Mutations in a minibinder against a Pseudomonas inhibitor of cysteine peptidase

The target was the inhibitor of cysteine peptidase from an unclassified Pseudomonas.

Target sequence: MNTLLSRCGLGLGIVALAACTGHGPGPQRTVSLSKQSQCPLPLVVGQHVDLKLPSLPTSGFRWKVVDAAPGVLQSLGPEVYTDPEDAGLVGGNGQSLWRFKAIAAGQAHLKLVSQQPWAPEVKPVDTFDCAVVVK

Starting binder sequence: SELDRQVRQLLDNMEKMIRYLRRLRRRLRREGRGDAEHRRAVEDFERHVDKAVSPRIQRRLRRLGLDRRFERLLRRLRAQ

Structure prediction before any mutation:
């Protein structure tokens, strides 16, 4: 394949590209995402994303993933919550973490809403909506 | 205190969710739908309760004398 040699028409350009990709420092393997201002989020295929949002489960409000950038991101596991006490925080919110991998070039949205699970018809109290741009 | 408020809020939220889960089951049965959506909602909320019940919340439940109410609500949730 692939093609790589065969897309090819090849010779020159392929050799140069392969050499460049083999020698340069790569982008950060994991991108930390925590603020709406980081969006649109540029990624390359293979990068991971750690999404961290403040969370307080006793409040009854829960972040729900409503769009997981299907076909562009792949979830690497369920939400992981860290209590404020375990994080060394007193009286504050804990933190929820979602991990993803960029699996294909494209654009899509990673969208979460904060709402009470017993009231799905009520407007969410908060939204995180991040356009991801994978190359 | 803030911790007392969080403990009471947790119990109230469990009550609200149990009522919602009962309504959800009734609706799904009326629509002729299987139990899978209801089962997922129960399991998902059980995990949410597990996250919310940190050691500090557990200790405060006991200090406020609310640990028996919590256990009753947890049993009701699991019986959904």
């Amino acid at each position: 394949m692939n093609t790589l040699l065969s897309r090819c028409g090849l010779g020159l350009g392929i050799v140069a590209l392969a050499a460049c990709t083999g020698h340069g420092p790569g982008p950060q393997r994991t991108v930390s995402l925590s603020k709406q201002s980081q969006c649109p989020l540029p990624l390359v295929v293979g990068q991971h994303v750690d999404l961290k949002l403040p969370s307080l489960p006793t409040s009854g409000f829960r972040w729900k993933v409503v769009d997981a950038a299907p076909g562009v991101l792949q979830s690497l596991g369920p939400e992981v919550y860290t209590d404020p006490e375990d994080a060394g925080l007193v009286g504050g919110n804990g933190q929820s973490l979602w991990r993803f991998k960029a699996i294909a070039a494209g654009q899509a949205h990673l969208k979460l809403v904060s709402q009470q699970p017993w009231a799905p018809e009520v407007k969410p109290v908060d939204t995180f909506d991040c356009a991801v741009v994978v190359k | 205190s803030e911790l007392d408020r969080q403990v009471r809020q947790l119990l109230d939220n469990m009550e609200k969710m149990i009522r919602y889960l009962r309504r959800l089951r009734r609706r799904l049965r009326r629509e002729g739908r299987g139990d899978a959506e209801h089962r997922r909602a129960v399991e998902d909320f059980e995990r949410h309760v597990d996250k919310a019940v940190s050691p500090r919340i557990q200790r405060r439940l006991r200090r406020l004398g609310l640990d028996r109410r919590f256990e009753r609500l947890l049993r009701r949730l699991r019986a959904q």

All structures and binding outcomes here were predicted by computation, and none was measured experimentally.

1. S54P changed a binder loop serine that only grazed target D83. The variant was predicted to bind far worse than the starting design. P54 made no stable contact, and binder Q9, F45 and H48 lost interactions with target S59, P117 and the P57 backbone, respectively. Proline restricts the backbone and may have distorted the turn that positions the helices.

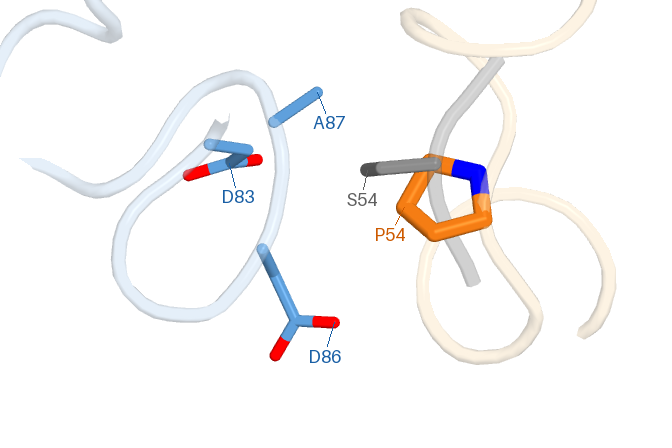
S54P is shown near target D83, D86 and A87, with the old side chain gray, the new one orange and target residues blue. These views use one predicted model apiece and draw its polar contacts as dashes; the text goes by what most predictions agree on, which may be fewer bonds.

2. Q6Y+N13D+D44N altered three polar contacts. Binder Q6 had hydrogen-bonded to target T58, N13 to the backbone of target T58 and S59, and D44 had formed a salt bridge with target R62. Computed binding fell sharply. The complex could not be modelled reliably, so no mutation could be singled out, although aspartate at 13 lacks asparagine's hydrogen-bond donor.

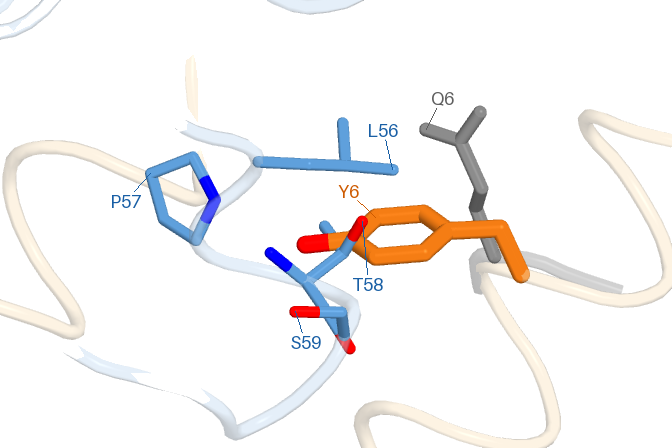
Q6Y is shown near target L56, P57, T58 and S59, with the variant overlaid on the earlier pose.

3. N13H alone replaced the helix 1 asparagine that bonded to the target's T58 and S59 backbone and lay against its W118. This was predicted to impair binding severely. No dependable pose emerged. Perhaps this site needs a small amide, whose hydrogen-bond geometry a larger ring cannot reproduce.

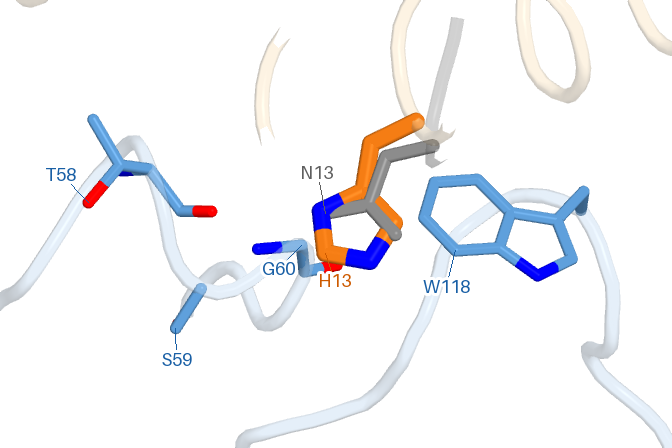
N13H is shown with target T58, S59, G60 and W118.

4. In Q6E+K51Q+Q58R, binder Q6 had bonded to target T58, K51 had paired with target E79 and rested on Y81, and Q58 had no lasting contact. The variant outperformed the starting design in silico and became the current lead. E6 kept the T58 contacts, Q51 bonded to the E79 backbone while staying against Y81, and R58 remained unengaged. Binder D44 traded its salt bridge with target R62 for a hydrogen bond through its own backbone. These contacts did not clearly explain the gain.

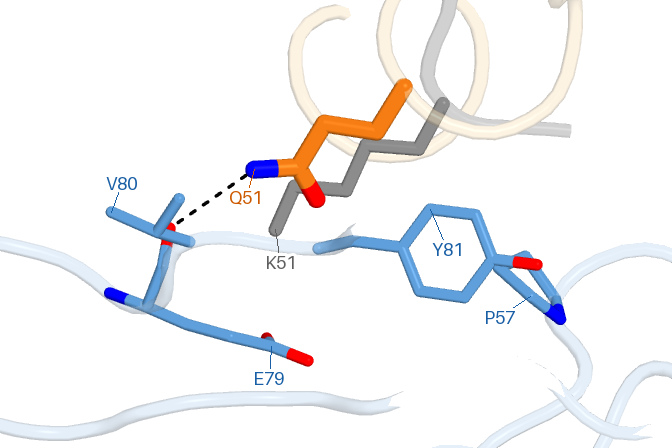
K51Q is shown with target P57, E79, V80 and Y81.

5. R47D reversed the charge of a helix 2 arginine lying close to target R62. Computed binding went up, and the mutation joined the current lead. D47 formed a salt bridge with R62, while binder E6, F45 and H48 gained contacts with target L56, W118 and G60, respectively. Turning repulsion into attraction probably let the binder settle more closely.

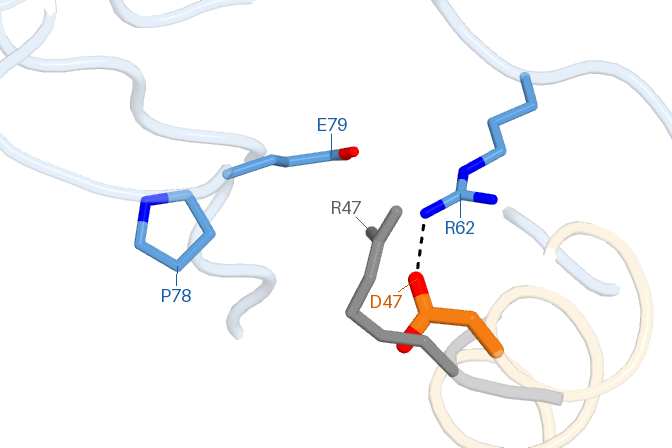
R47D is shown with target R62, P78 and E79.

6. E6F+D47V+I57V changed binder E6, which touched target L56 and T58, D47, which paired with target R62, and I57, which lay against target T58. By the score, the variant was far inferior to the current lead. F6 touched only T58, and neither valine held a target contact. Binder F45 also left target P117 and W118. Losing the salt bridge and shortening the side chain at 57 may both have contributed.

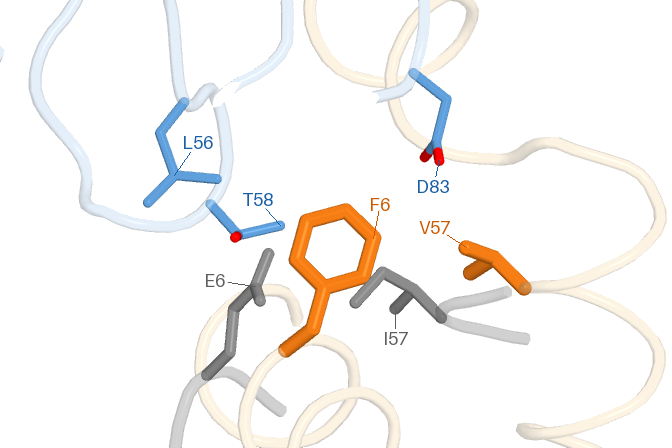
E6F and I57V are shown with target L56, T58 and D83.

7. D44E lengthened a helix 2 residue whose backbone hydrogen-bonded to target R62. Predicted binding was essentially unchanged, and the current lead stood. E44 made the same bond, as might be expected for a contact that does not use the side chain.

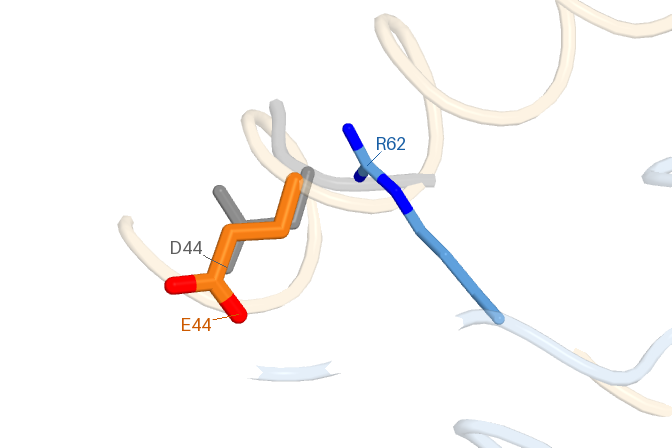
D44E is shown with target R62.

8. E6L+H48Y+S54K spanned helix 1, helix 2 and the following loop. Binder E6 had touched target L56 and T58, and S54 had hydrogen-bonded to target D83. Binder H48 had bonded to the target's P57 backbone and nestled among P57, G60, R62 and P117. The variant underperformed the current lead badly in silico. L6 lost L56, Y48 kept the backbone bond but lost G60 and P117, and K54 lay against target Y81 and D83 without a hydrogen bond. Tyrosine may have fitted the histidine's site poorly, but its effect was not isolated.

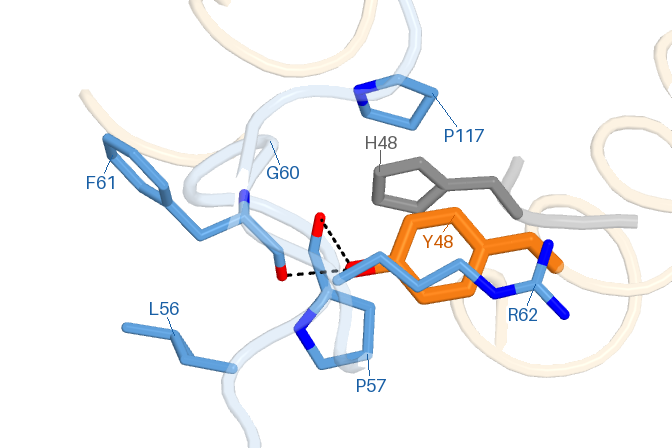
H48Y is shown with target L56, P57, G60, F61, R62 and P117.

9. R33A+F45L+V53A trimmed binder F45, which touched target P117 and W118, and two loop residues without stable target contacts. The variant was predicted to bind better and became the current lead, carrying all three mutations forward. L45 touched only P117, and neither alanine engaged the target. Binder M17 lost target P117, and R56 lost some contact with target D83. The contacts did not account for the improvement, which might have arisen within the binder's own fold.

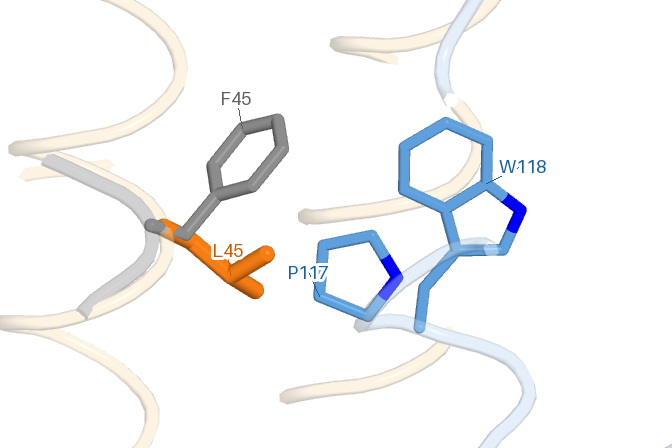
F45L is shown with target P117 and W118.

10. In Q9K+L45F+R56K, binder Q9 had touched target S59, L45 had touched target P117, and R56 had paired with target D83 while lying along P84 and E85. Computed binding went down. K9 kept S59 and F45 regained target W118, but K56 bonded to the target's L89 backbone in place of its old partners. Binder D47 lost its salt bridge, and S54 let go of D83. Lysine may have been a poor substitute for arginine's broad charged group, though the other mutations could share responsibility.

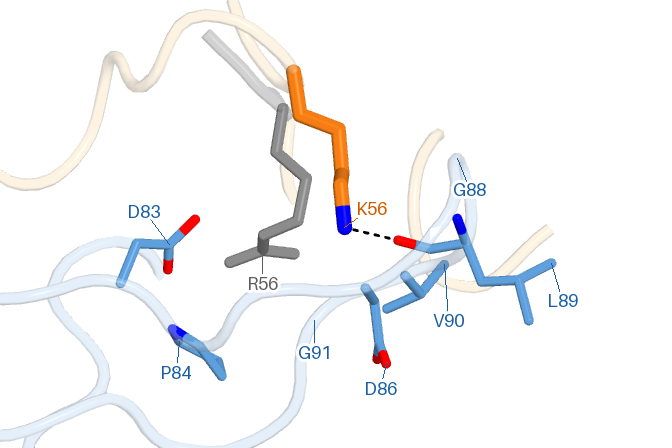
R56K is shown with target D83, P84, D86 and L89.

11. Q51M+R56I+I57S replaced binder Q51, which lay against target P57 and Y81, R56, which paired with target D83, and I57, which touched target T58. The combination was predicted to impair binding greatly. Its position on the target was too uncertain to assign contacts. Removing both a charge and a hydrophobic side chain from the start of helix 3 was a plausible cause.

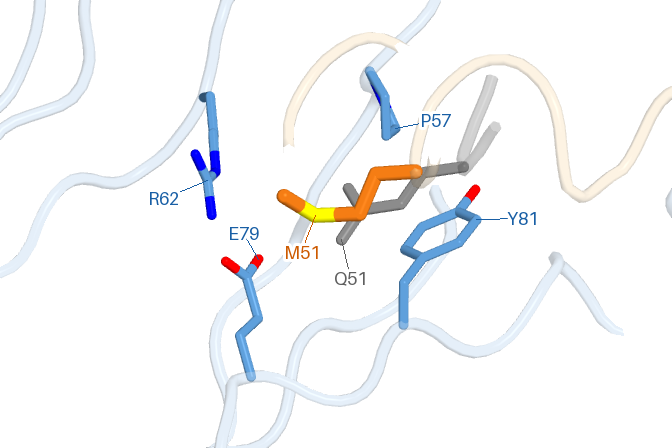
Q51M is shown with target P57, R62, E79 and Y81.

12. K16R+A52K+R59F changed one residue in each of the three interface helices. Binder K16 had rested on target W118, A52 on target P57 and T58, and R59 had paired with target E85. The variant was predicted to bind much worse than the current lead. It adopted a different pose, in which R16 kept W118 and gained a salt bridge with target E121, while K52 and F59 had no lasting contacts. Lysine may have been too large for the alanine's site, and phenylalanine could not replace the charge pair.

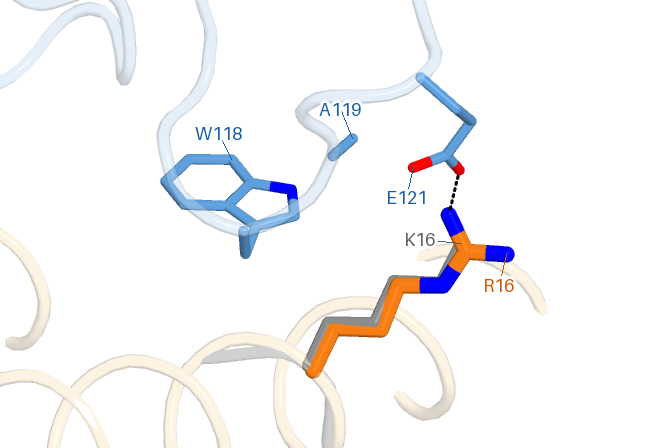
K16R is shown with target W118, A119 and E121, with the old binder overlaid on the new pose.

13. In E6H+A52H+S54R, binder E6 had hydrogen-bonded to target T58, A52 had sat against target P57 and T58, and S54 had bonded to target D83. By the score, the result was markedly inferior. H6 lost its hydrogen bond, H52 bonded to the P57 and T58 backbone, and R54 paired with target D86. Meanwhile, binder N13 and H48 lost their bonds to that backbone, and R56 switched its salt bridge from D83 to target E85. The new interactions apparently came at the expense of more useful ones.

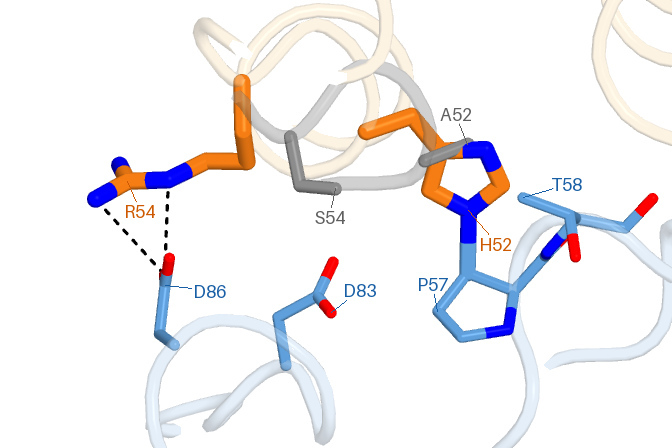
A52H and S54R are shown with target P57, T58, D83 and D86.

14. L10T+H48V+A52M altered the binder around target P57 and T58. Binder L10 had only brushed T58, H48 had bonded to the P57 backbone, and A52 had touched both residues. Computed binding dropped steeply. T10 touched T58, and V48 touched P57 and T58 without a hydrogen bond, while M52 made no stable contact. Valine's inability to supply that bond and the added bulk at 52 were both possible causes.

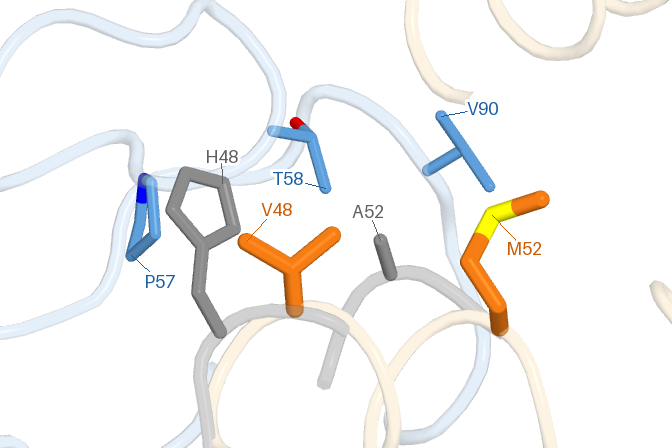
H48V and A52M are shown with target P57, T58 and V90, with the old binder overlaid on the new pose.

15. Q9S shortened a helix 1 glutamine that lay against target S59. The variant performed about as well as the current lead in silico and was not carried forward. S9 hydrogen-bonded to the target's T58 backbone instead, so one modest contact seemed to compensate for another.

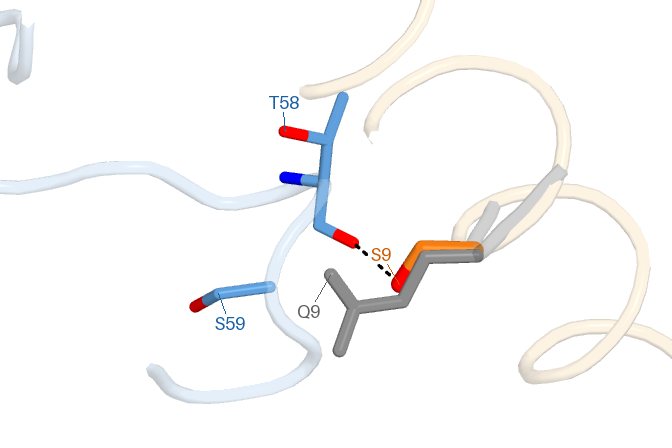
Q9S is shown with target T58 and S59.

16. In Q51H+S54N+R59H, binder Q51 had touched target P57 and Y81, S54 had hydrogen-bonded to target D83, and R59 had paired with target E85. The variant was predicted to bind worse. H51 preserved both contacts, but N54 touched D83 without bonding, H59 disengaged, and binder R56 lost target P84. A looser hold on this acidic stretch was the likely reason.

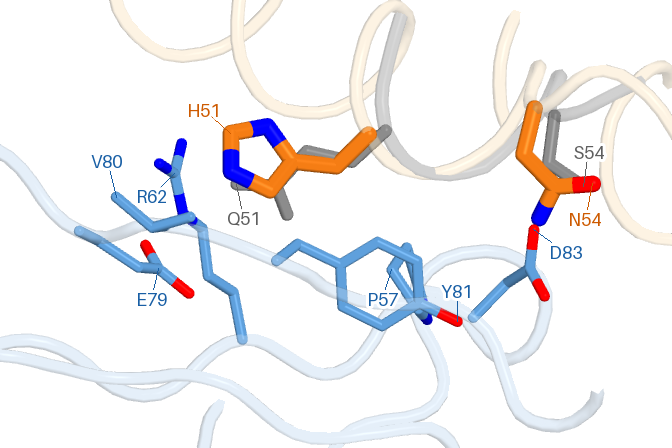
Q51H and S54N are shown with target P57, Y81 and D83.

The best design overall was variant 9, carrying Q6E+R33A+F45L+R47D+K51Q+V53A+Q58R. It was predicted to bind far better than the starting design, with a confidently modelled interface.

Final binder sequence: SELDREVRQLLDNMEKMIRYLRRLRRRLRREGAGDAEHRRAVEDLEDHVDQAASPRIRRRLRRLGLDRRFERLLRRLRAQ

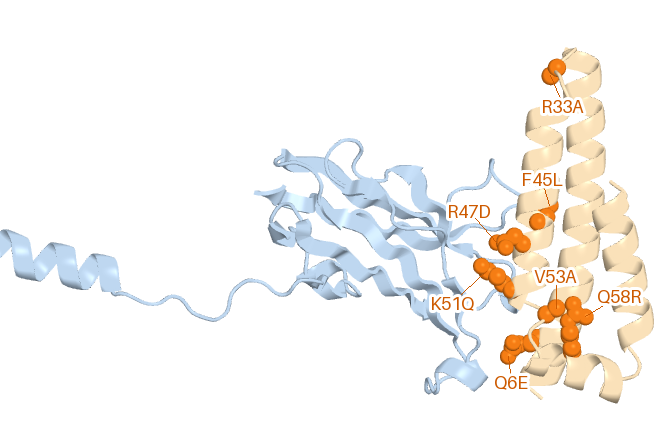
The final complex is shown with the target pale blue, the binder pale orange and side chains that differ from the start as orange spheres.

The predictions favored a close fit around target P57 and T58. Binder N13 and H48 supplied hydrogen bonds to the backbone there, E6 bonded to T58, and the small A52 and hydrophobic I57 filled in alongside. Binder K16, M17 and Y20 covered target W118, L45 met target P117, and Q51 lay against target Y81. They also favored complementary charge: an acid at binder 47 facing target R62, and arginines at binder 56 and 59 facing target D83 and E85, supported by S54's hydrogen bond to D83.

Glutamate at binder 44 and serine at 9 were tolerated. The clearest things to avoid, each tested alone, were histidine at binder 13, proline at 54 and arginine at 47. Larger residues at binder 52, replacements for H48 and loss of R56 or R59 also accompanied poorer predicted binding, but only in combination with other mutations.